Varying a minibinder against a DUF3006 domain protein

The starting design is a helical minibinder of 94 residues, modelled against a DUF3006 domain-containing protein from unclassified Halobacteriales.

Target: MVQCWLVERDYGSRNLITLVYATPDGEREHRKEIPVTAIRNGAVTVTAAKAIDETDLTAAADPDRYRQEIERLRDEHEPDDTL

Starting design: NRRRRLLRAQQRVLRRFLRRMRRRRRSLSRSQRRALDIIEQIEAAIAANADDADDAEIDEYIGRPLDIFVVLPLIFGPSAAELVAEVQAELAAA

In silico complex, binder last:
Amino acid sequence: MVQCWLVERDYGSRNLITLVYATPDGEREHRKEIPVTAIRNGAVTVTAAKAIDETDLTAAADPDRYRQEIERLRDEHEPDDTL
Amino acid sequence: NRRRRLLRAQQRVLRRFLRRMRRRRRSLSRSQRRALDIIEQIEAAIAANADDADDAEIDEYIGRPLDIFVVLPLIFGPSAAELVAEVQAELAAA
Repeated sequence: MVQCWLVERDYGSRNLITLVYATPDGEREHRKEIPVTAIRNGAVTVTAAKAIDETDLTAAADPDRYRQEIERLRDEHEPDDTL
Repeated sequence: NRRRRLLRAQQRVLRRFLRRMRRRRRSLSRSQRRALDIIEQIEAAIAANADDADDAEIDEYIGRPLDIFVVLPLIFGPSAAELVAEVQAELAAA
């Protein structure tokens, strides 16, 4: 389990939100599309950070940008802050 | 009809939000601009079709703004949360 930070939140036309959590060095990511209805009904809670199994991580799409975003997030949030 | 009043209230808040964000479009990120465009398309589709919709279709249309109100604070930050609270208060009064 690695603590990862929410570096990307992108709303799509099919009522899905893409959430990207990245490792602190920005090199690995977990990318998942979530139905907005799952957030509305409480099945999914969106937090500033969460622990992710290393086997679920892949190479990050934009390591430099993700490192910068993680610095910002850690400055503004505690890991378990609900967003 | 109560459902139609609810949808009209949701539309009023959506239109207010869209107007505010269009005024600030230059300060929005690329991701926020994409979300704004999608929300605008959804609002326009509801406006174009709601008058002709039956009761079942109205129920479906009510669901779209509720979902939009969930994503607004996530995508646009705390200032959008204030608008969502206004929707909830307005809908409770209806």

The binder rests on its second and third helices. From helix 2, Ser31 and Arg34 make polar contacts around the target's strand residue Asp10, while Ala35 and Ile38 lie against the neighbouring Tyr11. From helix 3, Asp67 engages the target's Asn15 and Arg40, and Leu66, Val70, Val71, Leu74 and Ile75 cover a patch that includes the target's Tyr11, Ile17, Val36 and Ile39.

All structures and binding changes here come from computer prediction, not laboratory measurement. Each variant is built on and compared with the reference, the best design so far. Substitutions are always in the binder.

1. With proline in place of Ile68, in helix 3, the predicted effect is strongly negative. Isoleucine only grazes the target's Tyr11, yet the variant cannot be placed on the target with confidence. Proline lacks a backbone NH for helical hydrogen bonding, so it probably distorts the stretch that presents the binder's Asp67, Val70 and Val71.

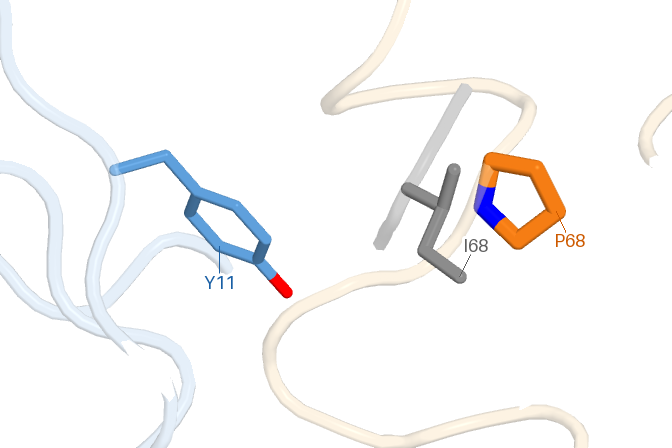
Proline in place of Ile68, overlaid on the reference pose near target Tyr11, with the old side chain gray, the new one orange and the target blue. Throughout, dashed lines are the polar contacts of just the one model drawn; the text goes by what most predictions agree on, which may be fewer bonds.

2. Histidine in place of Arg64, also in helix 3, has a negative predicted effect. Arginine brushes the target's Tyr11, Ser13 and Asn15, whereas histidine holds no lasting contact. The shorter, mostly uncharged side chain may lack the reach to use this polar edge of the site.

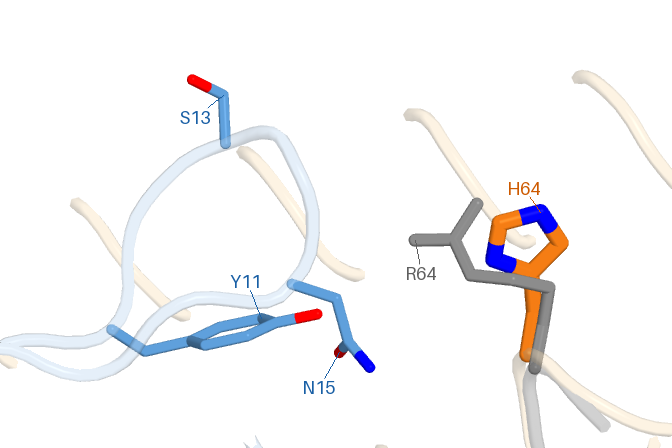
Histidine in place of Arg64, with target Tyr11, Ser13 and Asn15.

3. For asparagine in place of Ser31, in helix 2, the predicted effect is positive. Serine hydrogen-bonds to the target's Asp10 and to the backbone of its Arg9. Asparagine keeps the backbone bond, rests against Asp10 and forms a new hydrogen bond to Glu8. Its longer amide side chain seems to span this strand better. The variant becomes the reference.

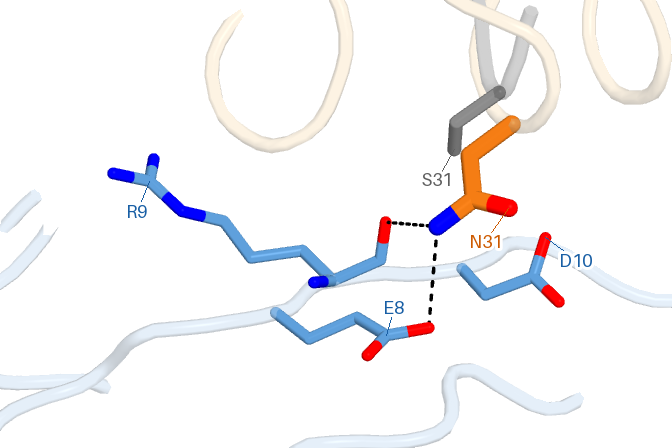
Asparagine in place of Ser31, with target Glu8, Arg9 and Asp10.

4. Phenylalanine in place of Ile75, in helix 3, gives a strongly negative predicted effect. Both side chains lie against the target's Arg9, Asp10 and Tyr11, and the ring also reaches Ile17. The binder's Arg34 and Leu74 add packing on Asp10 and Arg9 respectively, but its Asn31 loses the hydrogen bond to Glu8. The ring may shift how this design sits; extra contacts need not mean a better fit.

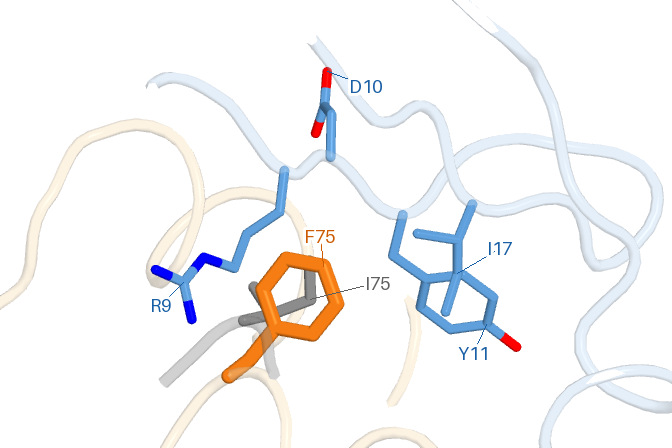
Phenylalanine in place of Ile75, with target Arg9, Asp10, Tyr11 and Ile17.

5. Glutamine replaces Gly63 in helix 3, and the predicted effect is positive. Glycine has no stable contact with the target, while glutamine hydrogen-bonds to the target's Arg40 through both its side chain and its backbone. Its amide oxygen is a natural partner for arginine, and glutamine also favors a helix more than glycine does. This variant is the new reference.

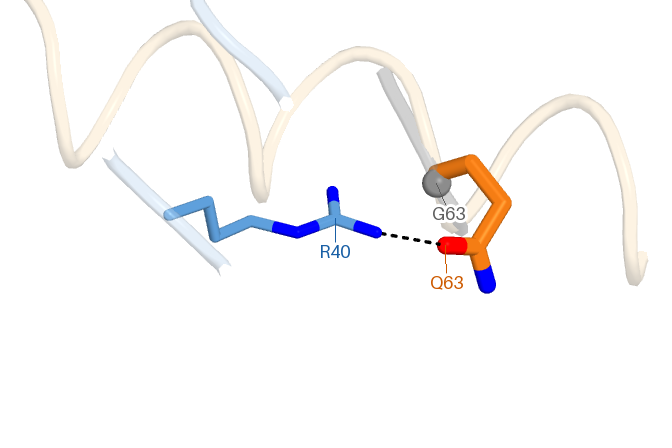
Glutamine in place of Gly63, with target Arg40.

6. Phenylalanine in place of Ile75, now alongside Gln63, has a strongly negative predicted effect. The ring again adds the target's Ile17 to its contacts with Arg9, Asp10 and Tyr11. This time the binder's Asp67 settles against the target's Asn15, and Leu66 comes off the target's Arg40. Changes so far along the helix suggest that, in this design, it has to move to accommodate the ring.

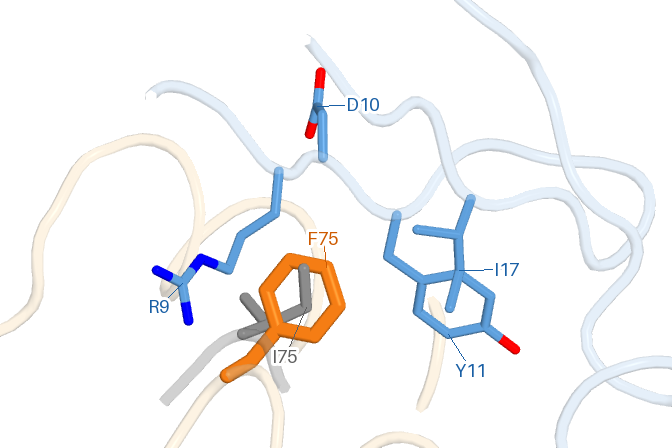
Phenylalanine in place of Ile75, with target Arg9, Asp10, Tyr11 and Ile17.

7. The predicted effect of arginine in place of Ser27, in helix 1, is neutral. Neither residue stays in touch with the target, so the added charge has no evident partner. The binder's Asp67 gains packing on the target's Asn15, with no apparent benefit, and Ser27 is kept.

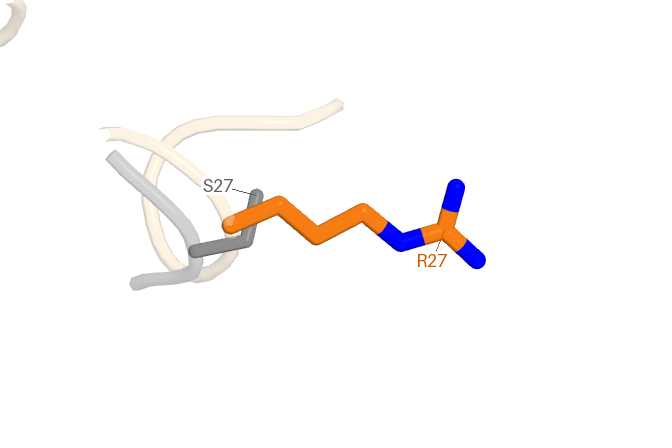
Arginine in place of Ser27, with no target residue near enough to draw.

8. With leucine in place of Val71, in helix 3, the predicted effect is strongly negative. Valine sits against the target's Tyr11 and Val36; leucine touches both and Ile17 as well. The binder's Ile38 and Ile42 also meet the target's Arg14. However, hydrogen bonds disappear across the interface: from Asn31 to the target's Arg9 backbone, from the Gln63 backbone to its Arg40, and from Asp67 to its Asn15. A larger side chain at this central position probably pushes the polar partners out of alignment.

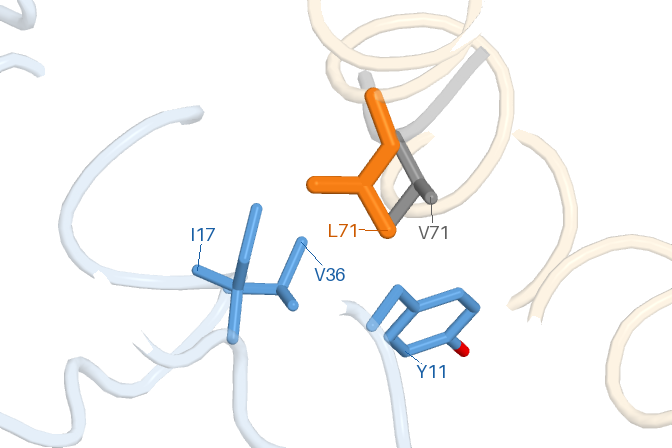
Leucine in place of Val71, with target Tyr11, Ile17 and Val36.

9. Valine in place of Ile62, in helix 3, is neutral in its predicted effect. Neither side chain keeps a contact with the target, and the binder appears to tolerate one less carbon here. The reference is unchanged.

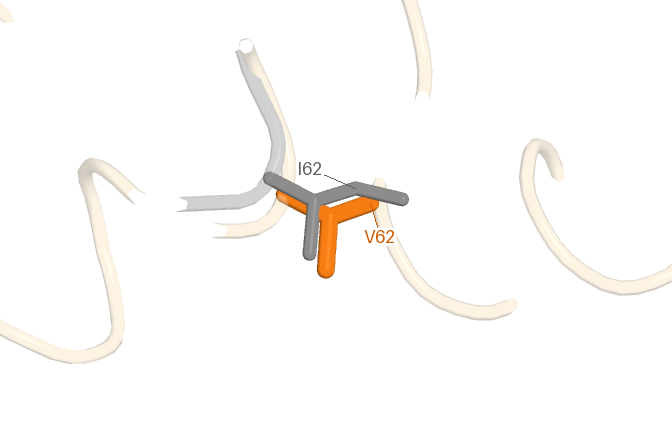
Valine in place of Ile62, with no target residue close enough to show.

10. For tyrosine in place of Gln63, the predicted effect is negative. The hydrogen bonds to the target's Arg40 vanish, and tyrosine finds no steady partner. The binder's Ile75 gains a contact with the target's Ile17, evidently too little to compensate. Since both glycine and tyrosine fare worse than glutamine, a flexible amide that can meet Arg40 seems to matter more than bulk.

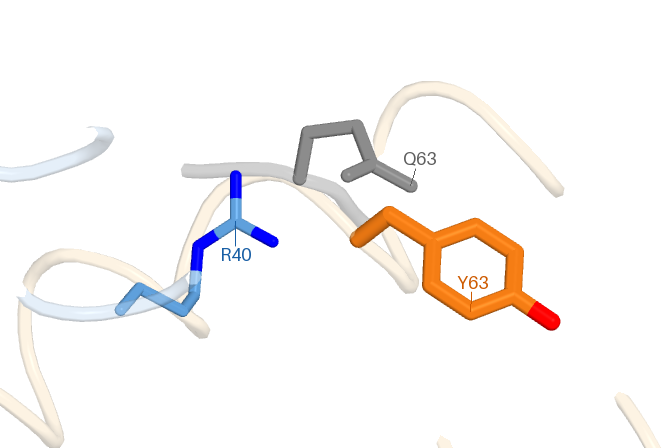
Tyrosine in place of Gln63, with target Arg40.

11. Glutamate takes the place of Ala45 in helix 2, with a neutral predicted effect. The position makes no sustained contact with the target before or after, which likely explains why the negative charge matters so little. Ala45 stays.

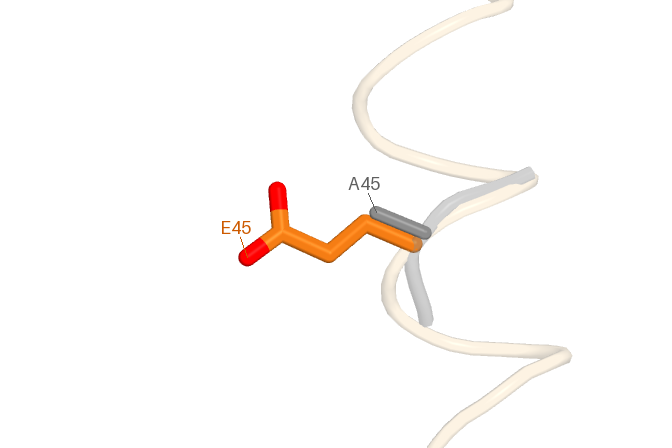
Glutamate in place of Ala45, with no target residue in drawing range.

12. With serine in place of Asn1, the predicted effect is neutral. Both residues, at the binder's amino-terminal tip, stay clear of the target. Packing between the binder's Asp67 and the target's Asn15 appears here too, again without an overall gain, and the substitution is dropped.

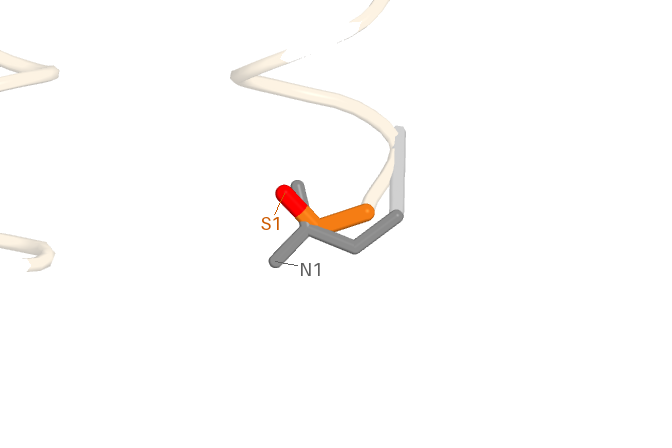
Serine in place of Asn1, with no target residue nearby.

13. This variant combines arginine in place of Gln41, leucine in place of Pro65 and glycine in place of Pro73; the predicted effect is positive. None of these positions, the first in helix 2 and the others in helix 3, holds a contact with the target before or after. Elsewhere, the binder's Ile39 now meets the target's Tyr11, and Arg64 hydrogen-bonds to and lies against the target's Asn15, although the bond from the Gln63 backbone to Arg40 is lost. Removing the prolines could let helix 3 settle differently, but the gain cannot be assigned to any one substitution. All three enter the reference.

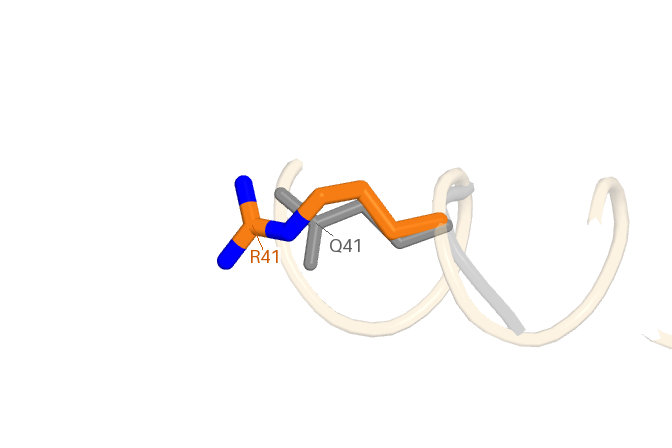
Arginine in place of Gln41, with no target residue near enough to draw.

14. Tyrosine in place of Arg34, histidine in place of Asp67 and methionine in place of Val71 together have a strongly negative predicted effect. The variant has no reliable placement on the target. In the reference, Arg34 forms a salt bridge with the target's Asp10. Asp67 forms another with its Arg40, hydrogen-bonds to Asn15 and touches Val36 and Thr37, while Val71 fits against its Tyr11, Ile17 and Val36. Removing both charge pairs while lengthening a central side chain plausibly undoes the fit, though the individual effects cannot be separated.

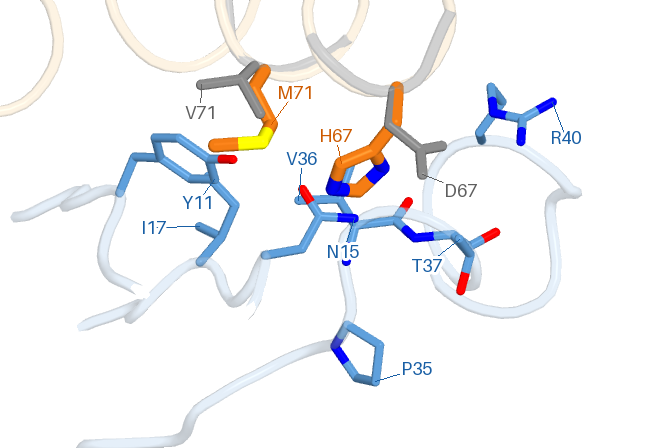
Histidine in place of Asp67 and methionine in place of Val71, overlaid on the reference pose with target Tyr11, Asn15, Ile17, Pro35, Val36, Thr37 and Arg40.

15. On the current reference, phenylalanine in place of Ile75 has a neutral predicted effect. Isoleucine here touches the target's Arg9, Asp10, Tyr11 and Ile17, and the ring keeps all but Ile17. The binder's Ile68 loses the target's Tyr11, and Val71 loses its Ile17. These contacts do not explain why the earlier penalty disappears, though the substitutions from variant 13 may leave helix 3 more accommodating. Ile75 is retained.

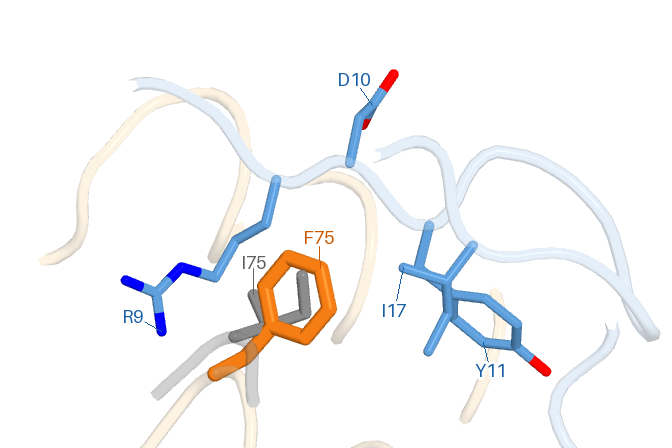
Phenylalanine in place of Ile75, with target Arg9, Asp10, Tyr11 and Ile17.

16. The predicted effect is positive for glycine in place of Pro78, in the loop after helix 3. Neither residue has a lasting target contact, but the binder's nearby Leu74 now reaches the target's last residue, Leu83. A more flexible loop may let the end of the helix nestle closer. Gly78 is carried forward.

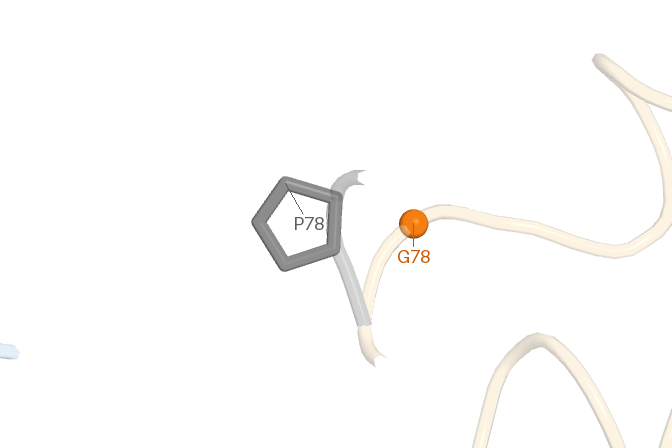
Glycine in place of Pro78, with no target residue close enough to show.

17. Valine in place of Ile75 gives a neutral predicted effect. Where isoleucine rests on the target's Arg9, Asp10, Tyr11 and Ile17, the shorter valine only skims Arg9 and Ile17. The binder's Asn31 loses its bond to the Arg9 backbone, and Val71 comes off Ile17. In exchange, Leu74 reaches Ile17, and Asp67 hydrogen-bonds to the target's Thr37 and packs against its Arg40. Gains and losses appear to cancel, and Ile75 stays.

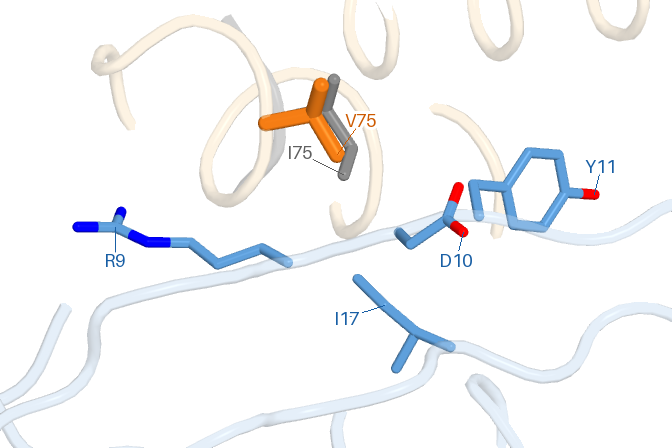
Valine in place of Ile75, with target Arg9, Asp10, Tyr11 and Ile17.

The best design overall is variant 16, which carries Asn31, Arg41, Gln63, Leu65, Gly73 and Gly78. Its interface is modelled with confidence, and its predicted binding is far better than that of the starting design.

Final design: NRRRRLLRAQQRVLRRFLRRMRRRRRSLSRNQRRALDIIERIEAAIAANADDADDAEIDEYIQRLLDIFVVLGLIFGGSAAELVAEVQAELAAA

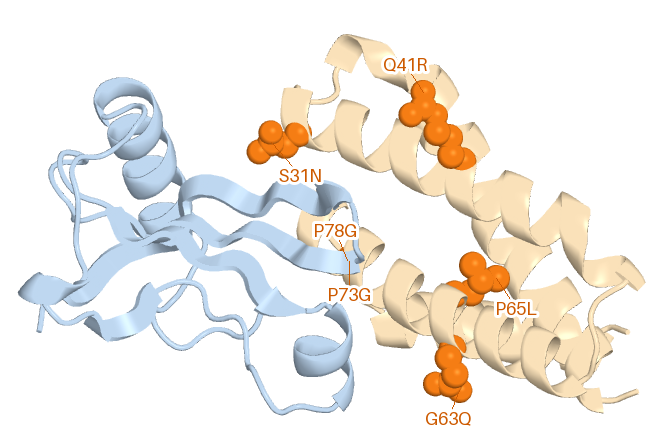
The whole final complex, with the target pale blue, the binder pale orange and side chains that differ from the start as orange spheres.

For this target, the predictions favor a closely fitted hydrophobic centre with polar contacts on both sides. In the centre, the binder's Ala35, Ile38, Ile39 and Ile68 gather around the target's Tyr11, while Val70, Val71, Leu74 and Ile75 cover the surface running from its Arg9 and Ile17 to Val36, Ile39, Val46 and Leu83. Position 71 does best with the small valine. Position 75 suits isoleucine and, in the final design, tolerates valine.

On one side, the target's Glu8 to Asp10 strand favors asparagine at binder position 31, with Arg34 pairing with Asp10. On the other, the target's Arg40 is met by the amide of Gln63 and the carboxylate of Asp67, and its Asn15 by Asp67 and the long side chain of Arg64. Among positions without direct contact, the favored changes include a flexible glycine at 78 and the joint substitution of 41, 65 and 73; those tried at 1, 27, 45 and 62 make little difference.

The predictions argue against proline at 68, leucine at 71, tyrosine at 63, histidine at 64, and giving up both salt bridges while enlarging position 71. Phenylalanine at 75 is also best avoided, since it is strongly unfavorable in two backgrounds and brings no gain in a third.